The target was a bacterial DUF4242 domain-containing protein.

Target sequence: MANKKTYKKSQLNTYLIERNIPEAGKLSKDQLQGISEKSCNVLKTMGSGIEWIHSYVAENKVYCIYKAENEELILRHAKEGGFPADKITIVSNVIDPGTAKEK

Its binding site centred on the loop residues I21 to E23 and G82 to A85, with N20 and D86 to I88 in the adjoining strands. Helical residues completed the surface, including K26, Q31, G34, I35 and K38 from one part of the chain and E71, L75, A78 and K79 from another.

The binder was a nanobody of 119 residues, numbered here sequentially rather than by an antibody scheme.

Starting sequence: EVQLVESGGGVVQPGGSLRLSCAASGFTLGNTNIYWYRQAAGIERELIASIIPGIVIMYVDSVKGRFTISRDNSENTMYLQMNSLRAEDTGLYYCATSAWLGSGSVIVWGQGTLVTVSS

Predicted complex (target, then binder):
């Protein structure tokens, strides 16, 4: 009897979320800290199926990288926090200068 | 149908006051970011006031201390109270918000309400 059970830990996809936030680039350090705290507080209620990686804050848009089991968790986080989620894209690969050196 | 409808614009003397309303239908304002823009003739639309709930209420310098942005979720409506109006406040005023549509969000704009400040 070869009963090999592979316990699948939650498989997390990587998502890029675009959030339209006019003049986001003018937010102060304290205001960005507050937004970050708000995001983390929502995540505390959501368990291990979703993880915020980091975000890039541009002039009128915020680009967020999350890992999550599915898109519904991304949408639920956004709705609970009041964060825009204008476009959600699944990320297939991440590349960097090190990728050029792999064989 | 998802809509924002502005009202309350009109003609007012310098130093006067107006209260603009912007009613949302087809979605709930809730905890979304809200914005007021204005557009004077020949100029690009300018963000003048915004709320990021729980984080910040922002105003451009030219309206700070004179204008107040607010919302009333029980009426699903955002407001702009405009006091001490000046001739340079003349323009078309737009409300906007990040509207939740279930599968994500989109910026929704009102059609605009005209404010004319003249003696």
């Amino acid at each position: 009897m070869a009963n090999k059970k592979t316990y699948k830990k939650s498989q997390l996809n990587t998502y890029l979320i675009e959030r339209n936030i006019p003049e986001a680039g003018k937010l102060s350090k304290d205001q960005l800290q507050g937004i970050s705290e708000k995001s983390c507080n929502v995540l505390k209620t959501m368990g291990s199926g979703i993880e915020w990686i980091h975000s890039y804050v541009a002039e009128n848009k915020v680009y967020c990288i999350y890992k999550a089991e599915n898109e519904e968790l991304i949408l639920r986080h956004a709705k609970e926090g009041g964060f825009p989620a204008d476009k959600i894209t699944i990320v297939s690969n991440v590349i960097d200068p090190g990728t050029a050196k792999e064989k | 149908e998802v809509q924002l409808v502005e009202s309350g614009g009109g003609v007012v003397q310098p130093g006067g006051s107006l209260r603009l309303s912007c009613a949302a239908s087809g979605f709930t304002l809730g905890n979304t970011n809200i914005y007021w823009y204005r557009q004077a003739a020949g100029i690009e639309r300018e963000l003048i006031a915004s709320i990021i709930p729980g984080i910040v209420i922002m105003y451009v310098d030219s309206v700070k201390g004179r204008f107040t942005i607010s919302r009333d979720n029980s009426e699903n409506t955002m407001y702009l109270q405009m006091n001490s109006l000046r001739a340079e406040d003349t323009g078309l005023y737009y409300c906007a918000t990040s509207a939740w549509l279930g599968s994500g969000s989109v910026i929704v704009w009102g059609q605009g309400t005209l404010v004319t400040v003249s003696s």

Each design introduced mutations into the best binder so far, called the baseline. All structures and binding outcomes were computational predictions, and none came from an assay.

## Design 1: S103I

S103I replaced a CDR3 serine that only grazed the target's E71 and L75. The mutation made for a far worse predicted binder, and the variant could not be placed reliably on the target. Such faint contacts did not explain the loss, though a hydrophobic, β-branched side chain may have disturbed the loop.

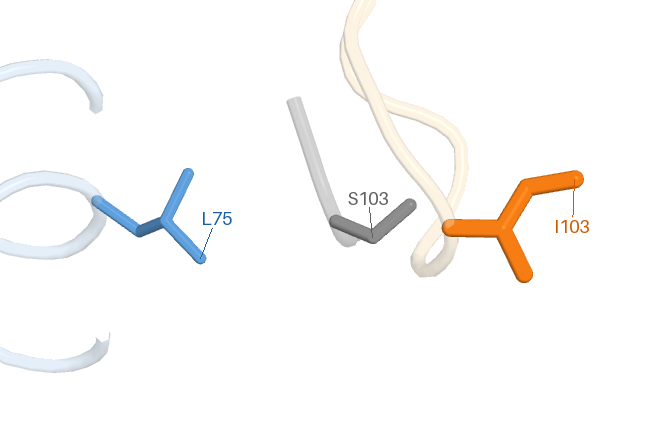
S103I beside target L75, with the old side chain in gray, the new one in orange and the target in blue. Throughout, dashed lines are the polar contacts of just the one model drawn; some don't hold up in repeat predictions, and the text doesn't count them.

## Design 2: S98M

S98M lengthened a CDR3 side chain that rested against the target's P84. With this mutation, predicted binding weakened sharply, and no dependable complex emerged. There was probably too little room beside the proline for methionine.

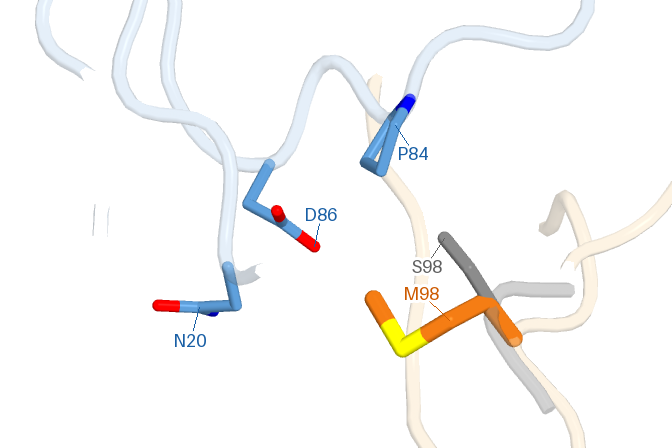
S98M with target N20, P84 and D86.

## Design 3: G104R/S105T

G104R/S105T changed adjacent CDR3 residues. The glycine had brushed target L75 and A85, while the serine had hydrogen-bonded to the backbone of A85 through both its main chain and its side chain. In the prediction, the variant bound more strongly than the baseline, and it became the new baseline.

R104 lay only loosely against target A85 and D86. T105 kept the serine's bonds, leaned on target P84 and hydrogen-bonded to the backbone and side chain of D86, while the binder's L47 gained contact with target P22. Threonine retains a hydroxyl and adds a methyl group, which plausibly suited this site, but neither mutation was tried alone.

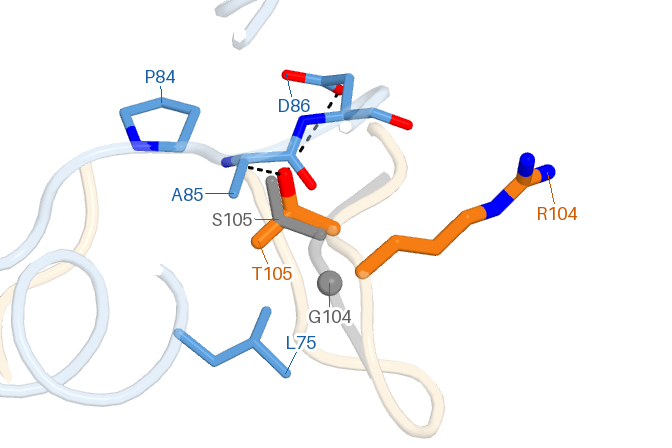
G104R/S105T with target L75, P84, A85 and D86.

## Design 4: Y35R

Y35R removed a CDR1 tyrosine that lay against the target's P22. The binder bearing it was predicted to engage the target far less tightly than the baseline, and its placement became uncertain. Aromatic rings pair well with proline, and a flexible, charged arginine was probably a poor substitute.

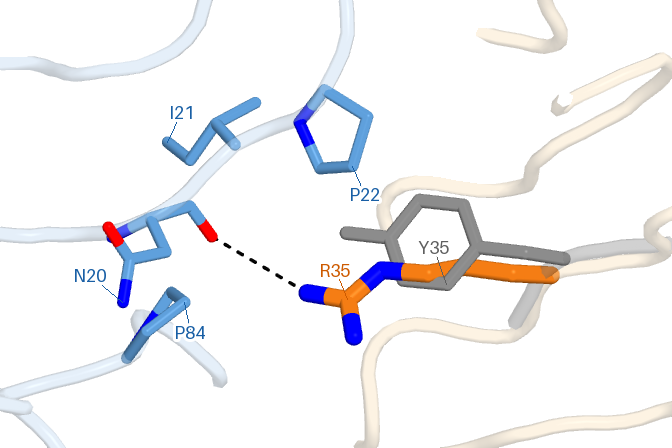
Y35R with target N20, I21, P22 and P84.

## Design 5: N31L

N31L altered a CDR1 asparagine that made light contact with target K79, G81 and G82 in the baseline. The variant's affinity was estimated to be far lower, with no well-defined binding mode. In the starting design, the asparagine had hydrogen-bonded to the backbone of target K79 and E80, so this spot probably called for a polar group that leucine lacks.

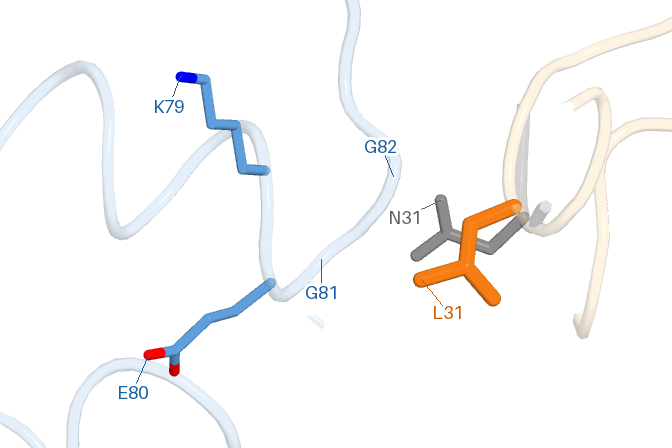
N31L, laid onto the earlier design's pose, with target K79, E80, G81 and G82.

## Design 6: V56N

V56N put an amide in place of a CDR2 valine that sat against the target's Q31. It made for a much worse binder in the prediction, with no trustworthy orientation. Valine may have covered the nonpolar stem of the glutamine, where asparagine would be costly to bury.

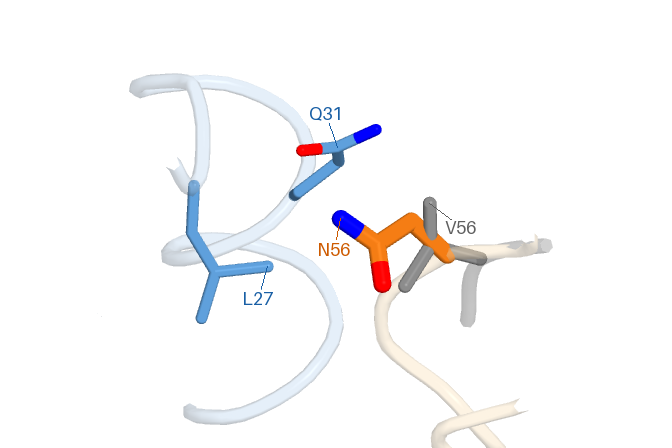
V56N, laid onto the earlier design's pose, with target L27 and Q31.

## Design 7: N33D

N33D added a negative charge to a CDR1 residue that skimmed target I21, G82 and P84. With it, computed binding weakened greatly, and the complex was no longer well defined. Since the two side chains are nearly the same shape, the likely cause was a charge without a partner in nonpolar surroundings, or the loss of the amide's hydrogen-bond donor.

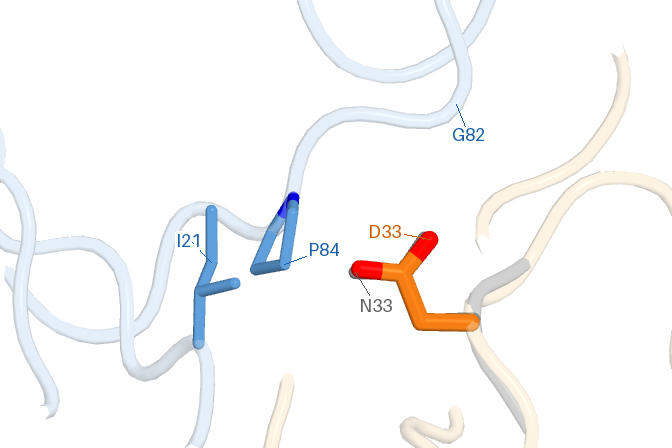
N33D, laid onto the earlier design's pose, with target I21, G82 and P84.

## Design 8: M58R

M58R replaced a CDR2 methionine that had only marginal contact with target E23, K26 and L27. The variant was predicted to bind more strongly than the baseline, and the mutation was carried forward alongside G104R/S105T.

R58 lay along target K26. Over in CDR3, R104 now formed a salt bridge with target E71 and rested on I88. The long arginine at 58 may have fitted this edge better, helped by the nearby acidic E23, although some of the gain could have come from the shift in CDR3.

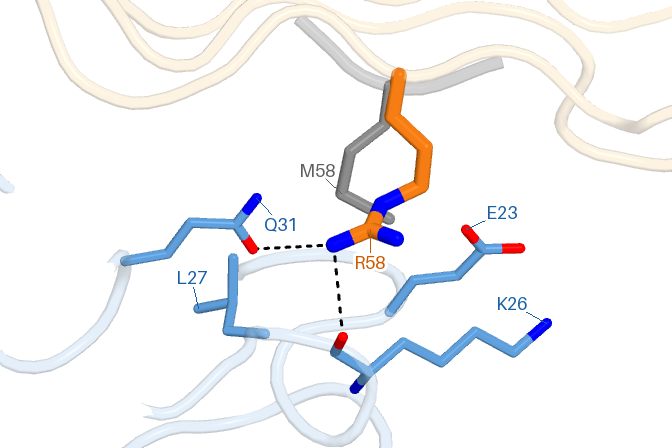
M58R with target E23, K26, L27 and Q31.

## Design 9: T105Y

T105Y placed a large ring where the CDR3 threonine had touched target P84 and hydrogen-bonded to A85 and D86. The modelled binder engaged the target far less tightly than the baseline.

Tyrosine reached target A78, K79, F83 and P84, but the hydrogen bonds disappeared. The binder's L47 also lost target P22, and its R104 lost I88. The ring's new contacts apparently could not repay the loss of close backbone pairing.

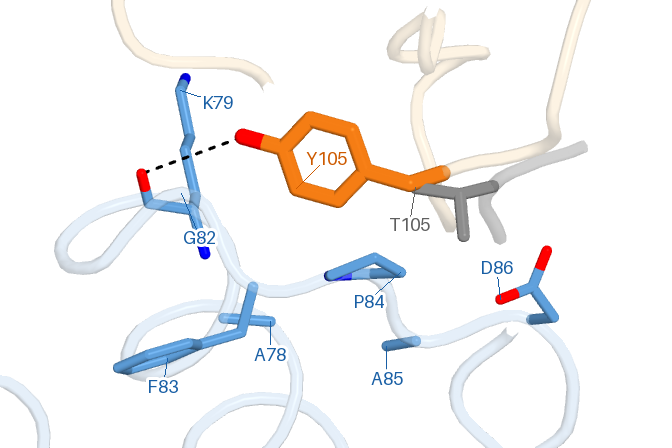
T105Y with target A78, K79 and G82 through D86.

## Design 10: S103R

S103R changed the CDR3 serine that lay at the fringe of target E71, L75 and I88. Affinity was estimated to be close to that of the baseline, which was retained.

Arginine formed salt bridges with target E71 and E72 and leaned on L75. Exposed ion pairs often gain little once water is displaced and a flexible side chain is pinned down. The tolerance of arginine also suggested that size alone had not been isoleucine's problem.

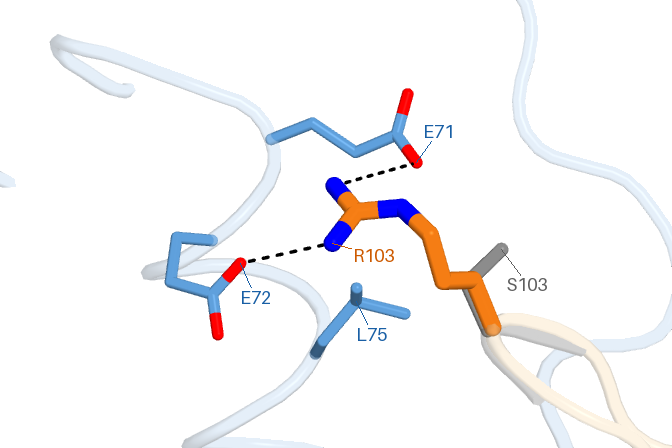
S103R with target E71, E72 and L75.

## Design 11: W100L

W100L shrank the CDR3 tryptophan that covered target L75, A78, K79 and A85. This made for a far worse predicted binder, with no credible docking arrangement. Leucine is also hydrophobic, but it probably could not span the target's helix and loop as the broad indole had.

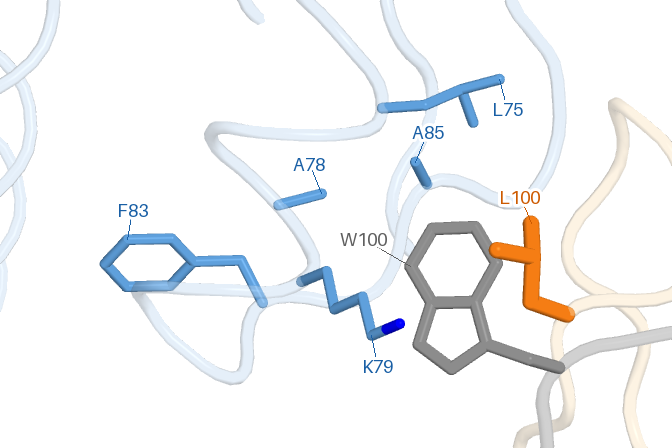
W100L with target L75, A78, K79, F83 and A85.

## Design 12: I55Y/T105H

I55Y/T105H changed both the CDR2 isoleucine lying against target Q31, G34 and I35 and the CDR3 threonine holding target P84 through D86. With the pair, predicted binding weakened severely.

Y55 found no consistent contact, and H105 touched target P84 and A85 without the threonine's hydrogen bonds. The binder's I52 and P53 picked up target I35 and F83, respectively, but its R104 lost E71 and I88. Either ring may have been too bulky, and their effects could not be separated.

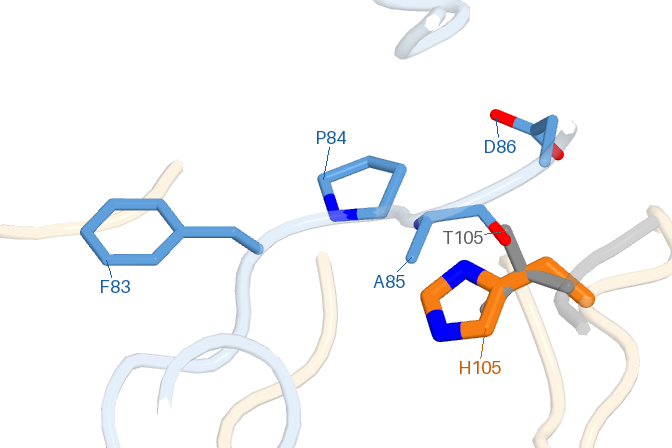
T105H with target F83, P84, A85 and D86.

## Design 13: V106R

V106R replaced a CDR3 valine that scarcely reached the target's D86. The variant was predicted to bind about as strongly as the baseline and was not kept. Arginine made the same glancing contact without a salt bridge, so the side chain probably pointed largely away from the target.

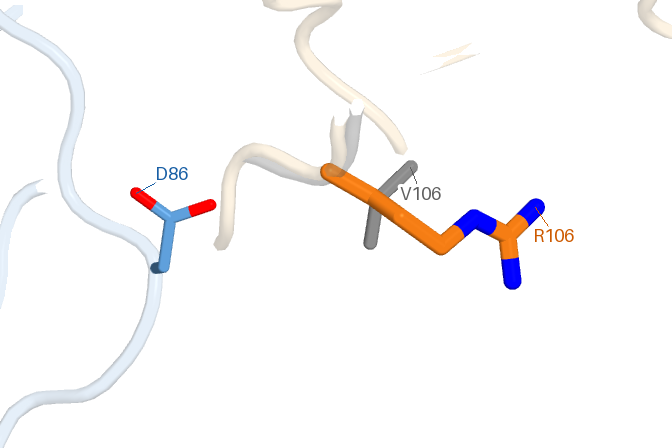
V106R with target D86.

## Design 14: S103K

S103K put lysine at the CDR3 serine bordering target E71, L75 and I88. The modelled binder engaged the target about as tightly as the baseline, which stayed in place. Lysine formed a salt bridge with target E72 and lay against L75. As with arginine, a long, flexible cation seemed to fit here without adding much.

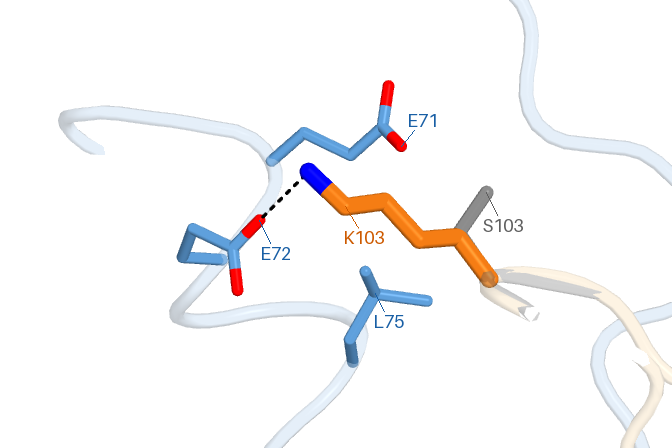
S103K with target E71, E72 and L75.

## Design 15: R58E/S103V

R58E/S103V reversed the charge of the CDR2 residue resting on target K26 and replaced the CDR3 serine near target E71, L75 and I88. Affinity was estimated to be far below that of the baseline, and no reliable complex was found.

Glutamate could have been repelled by target E23, while valine shares the branched, nonpolar character of the isoleucine tried earlier at 103. Either or both might have been responsible.

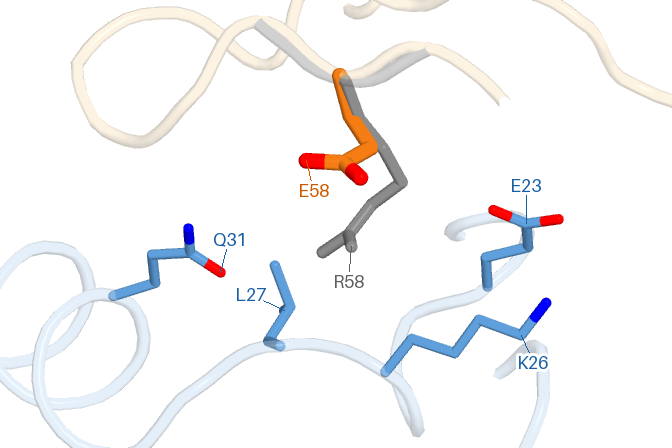
R58E, laid onto the earlier design's pose, with target E23, K26, L27 and Q31.

## Design 16: P53A/T105N

P53A/T105N replaced a CDR2 proline, whose backbone hydrogen-bonded to target K38, and the CDR3 threonine engaging target P84, A85 and D86. Together they made for an essentially unchanged predicted binder, and the baseline stood.

A53 kept the bond to K38 and added contact with target F83. N105 touched P84 and A85 and still bonded to the A85 backbone, but lost the main-chain pairing and the bonds to D86. The binder's N31 and N33 settled against target G82 and P84, respectively, and its I52 moved from target L27 to I21. Meanwhile, its I55 lost target Q31 and its R104 lost the E71 salt bridge. Gains and losses may have cancelled.

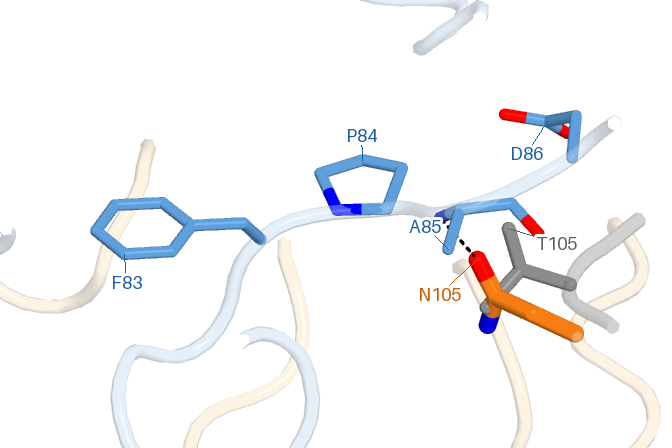
T105N with target F83, P84, A85 and D86.

## Design 17: P53A

P53A alone replaced the proline whose backbone bonded to target K38, leaving T105 intact. With it, predicted binding improved, and this design became the baseline.

A53 again held K38 and reached target F83. The binder's N31 hydrogen-bonded to the backbone of target K79, its N33 met P84, and its I52 exchanged L27 for I21, though its I55 lost Q31. Removing the proline ring probably let CDR2 seat itself more comfortably. The comparison also implied that T105N had offset this benefit in the previous design.

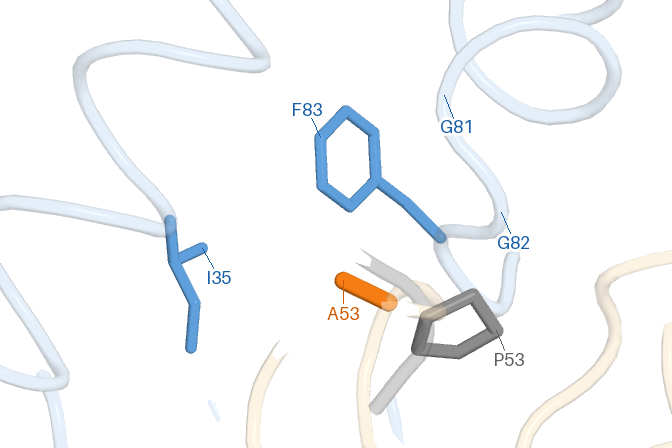
P53A, with the old binder laid onto the new pose, beside target I35, G81, G82 and F83.

## Design 18: R104L

R104L removed the CDR3 arginine that formed a salt bridge with target E71 and rested on I88. The variant was predicted to bind about as strongly as the baseline and was not adopted. Leucine lay against target D86 and I88, suggesting that nonpolar contact could stand in for the salt bridge.

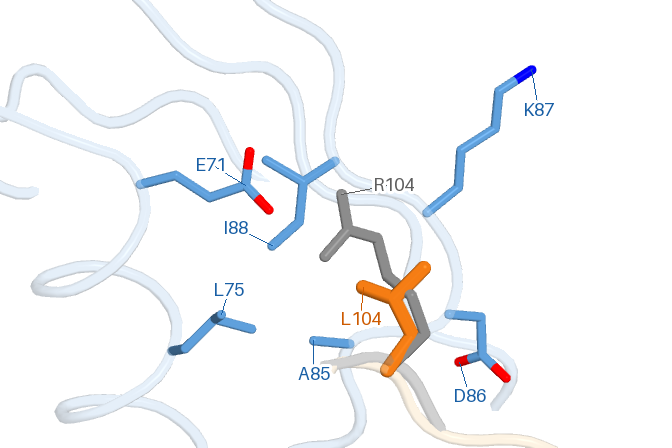
R104L with target E71, L75 and A85 through I88.

## The final design

The best design overall was design 17, carrying P53A/M58R/G104R/S105T. It was predicted to bind far better than the starting nanobody, and its interface was modelled with confidence. In that complex, R58 formed a salt bridge with target E23 and lay across K26, L27 and Q31.

Final sequence: EVQLVESGGGVVQPGGSLRLSCAASGFTLGNTNIYWYRQAAGIERELIASIIAGIVIRYVDSVKGRFTISRDNSENTMYLQMNSLRAEDTGLYYCATSAWLGSRTVIVWGQGTLVTVSS

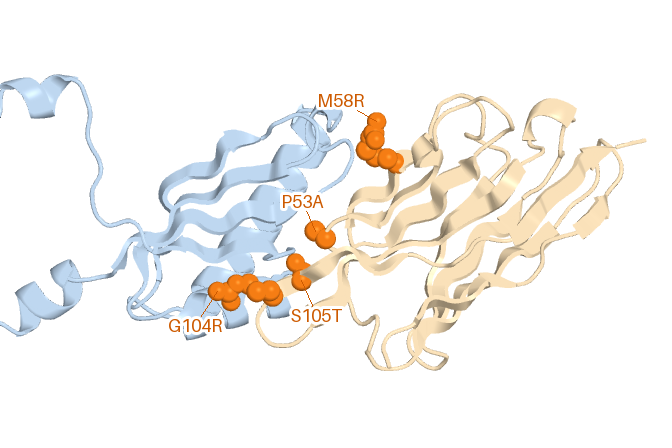
The whole final complex, with the target in pale blue, the binder in pale orange and the side chains that differ from the start as orange spheres.

## What the target wanted

The predictions favored a binder that fitted closely around the target's G82 to D86 stretch and satisfied its backbone. In CDR3, that meant a small serine at 98, a broad tryptophan at 100 against the neighbouring helix, and a compact hydroxyl-bearing residue at 105, where threonine bonded to target A85 and D86. In CDR1, they favored neutral amides at 31 and 33 and an aromatic ring at 35 against target P22. In CDR2, the preferred set was alanine at 53 beside target F83, aliphatic residues at 55 and 56 along the helix, and arginine at 58 near target E23, although 55 was only changed as part of a pair.

Added positive charge at binder positions 103 and 106 brought no clear predicted gain, and 104 accepted leucine about as well as arginine. The predictions argued against bulk at 98 or 105, leucine at 31 or 100, a polar residue at 56, aspartate at 33 and arginine at 35. They also disfavored isoleucine at 103 and, less certainly because the two were tried together, valine there and glutamate at 58.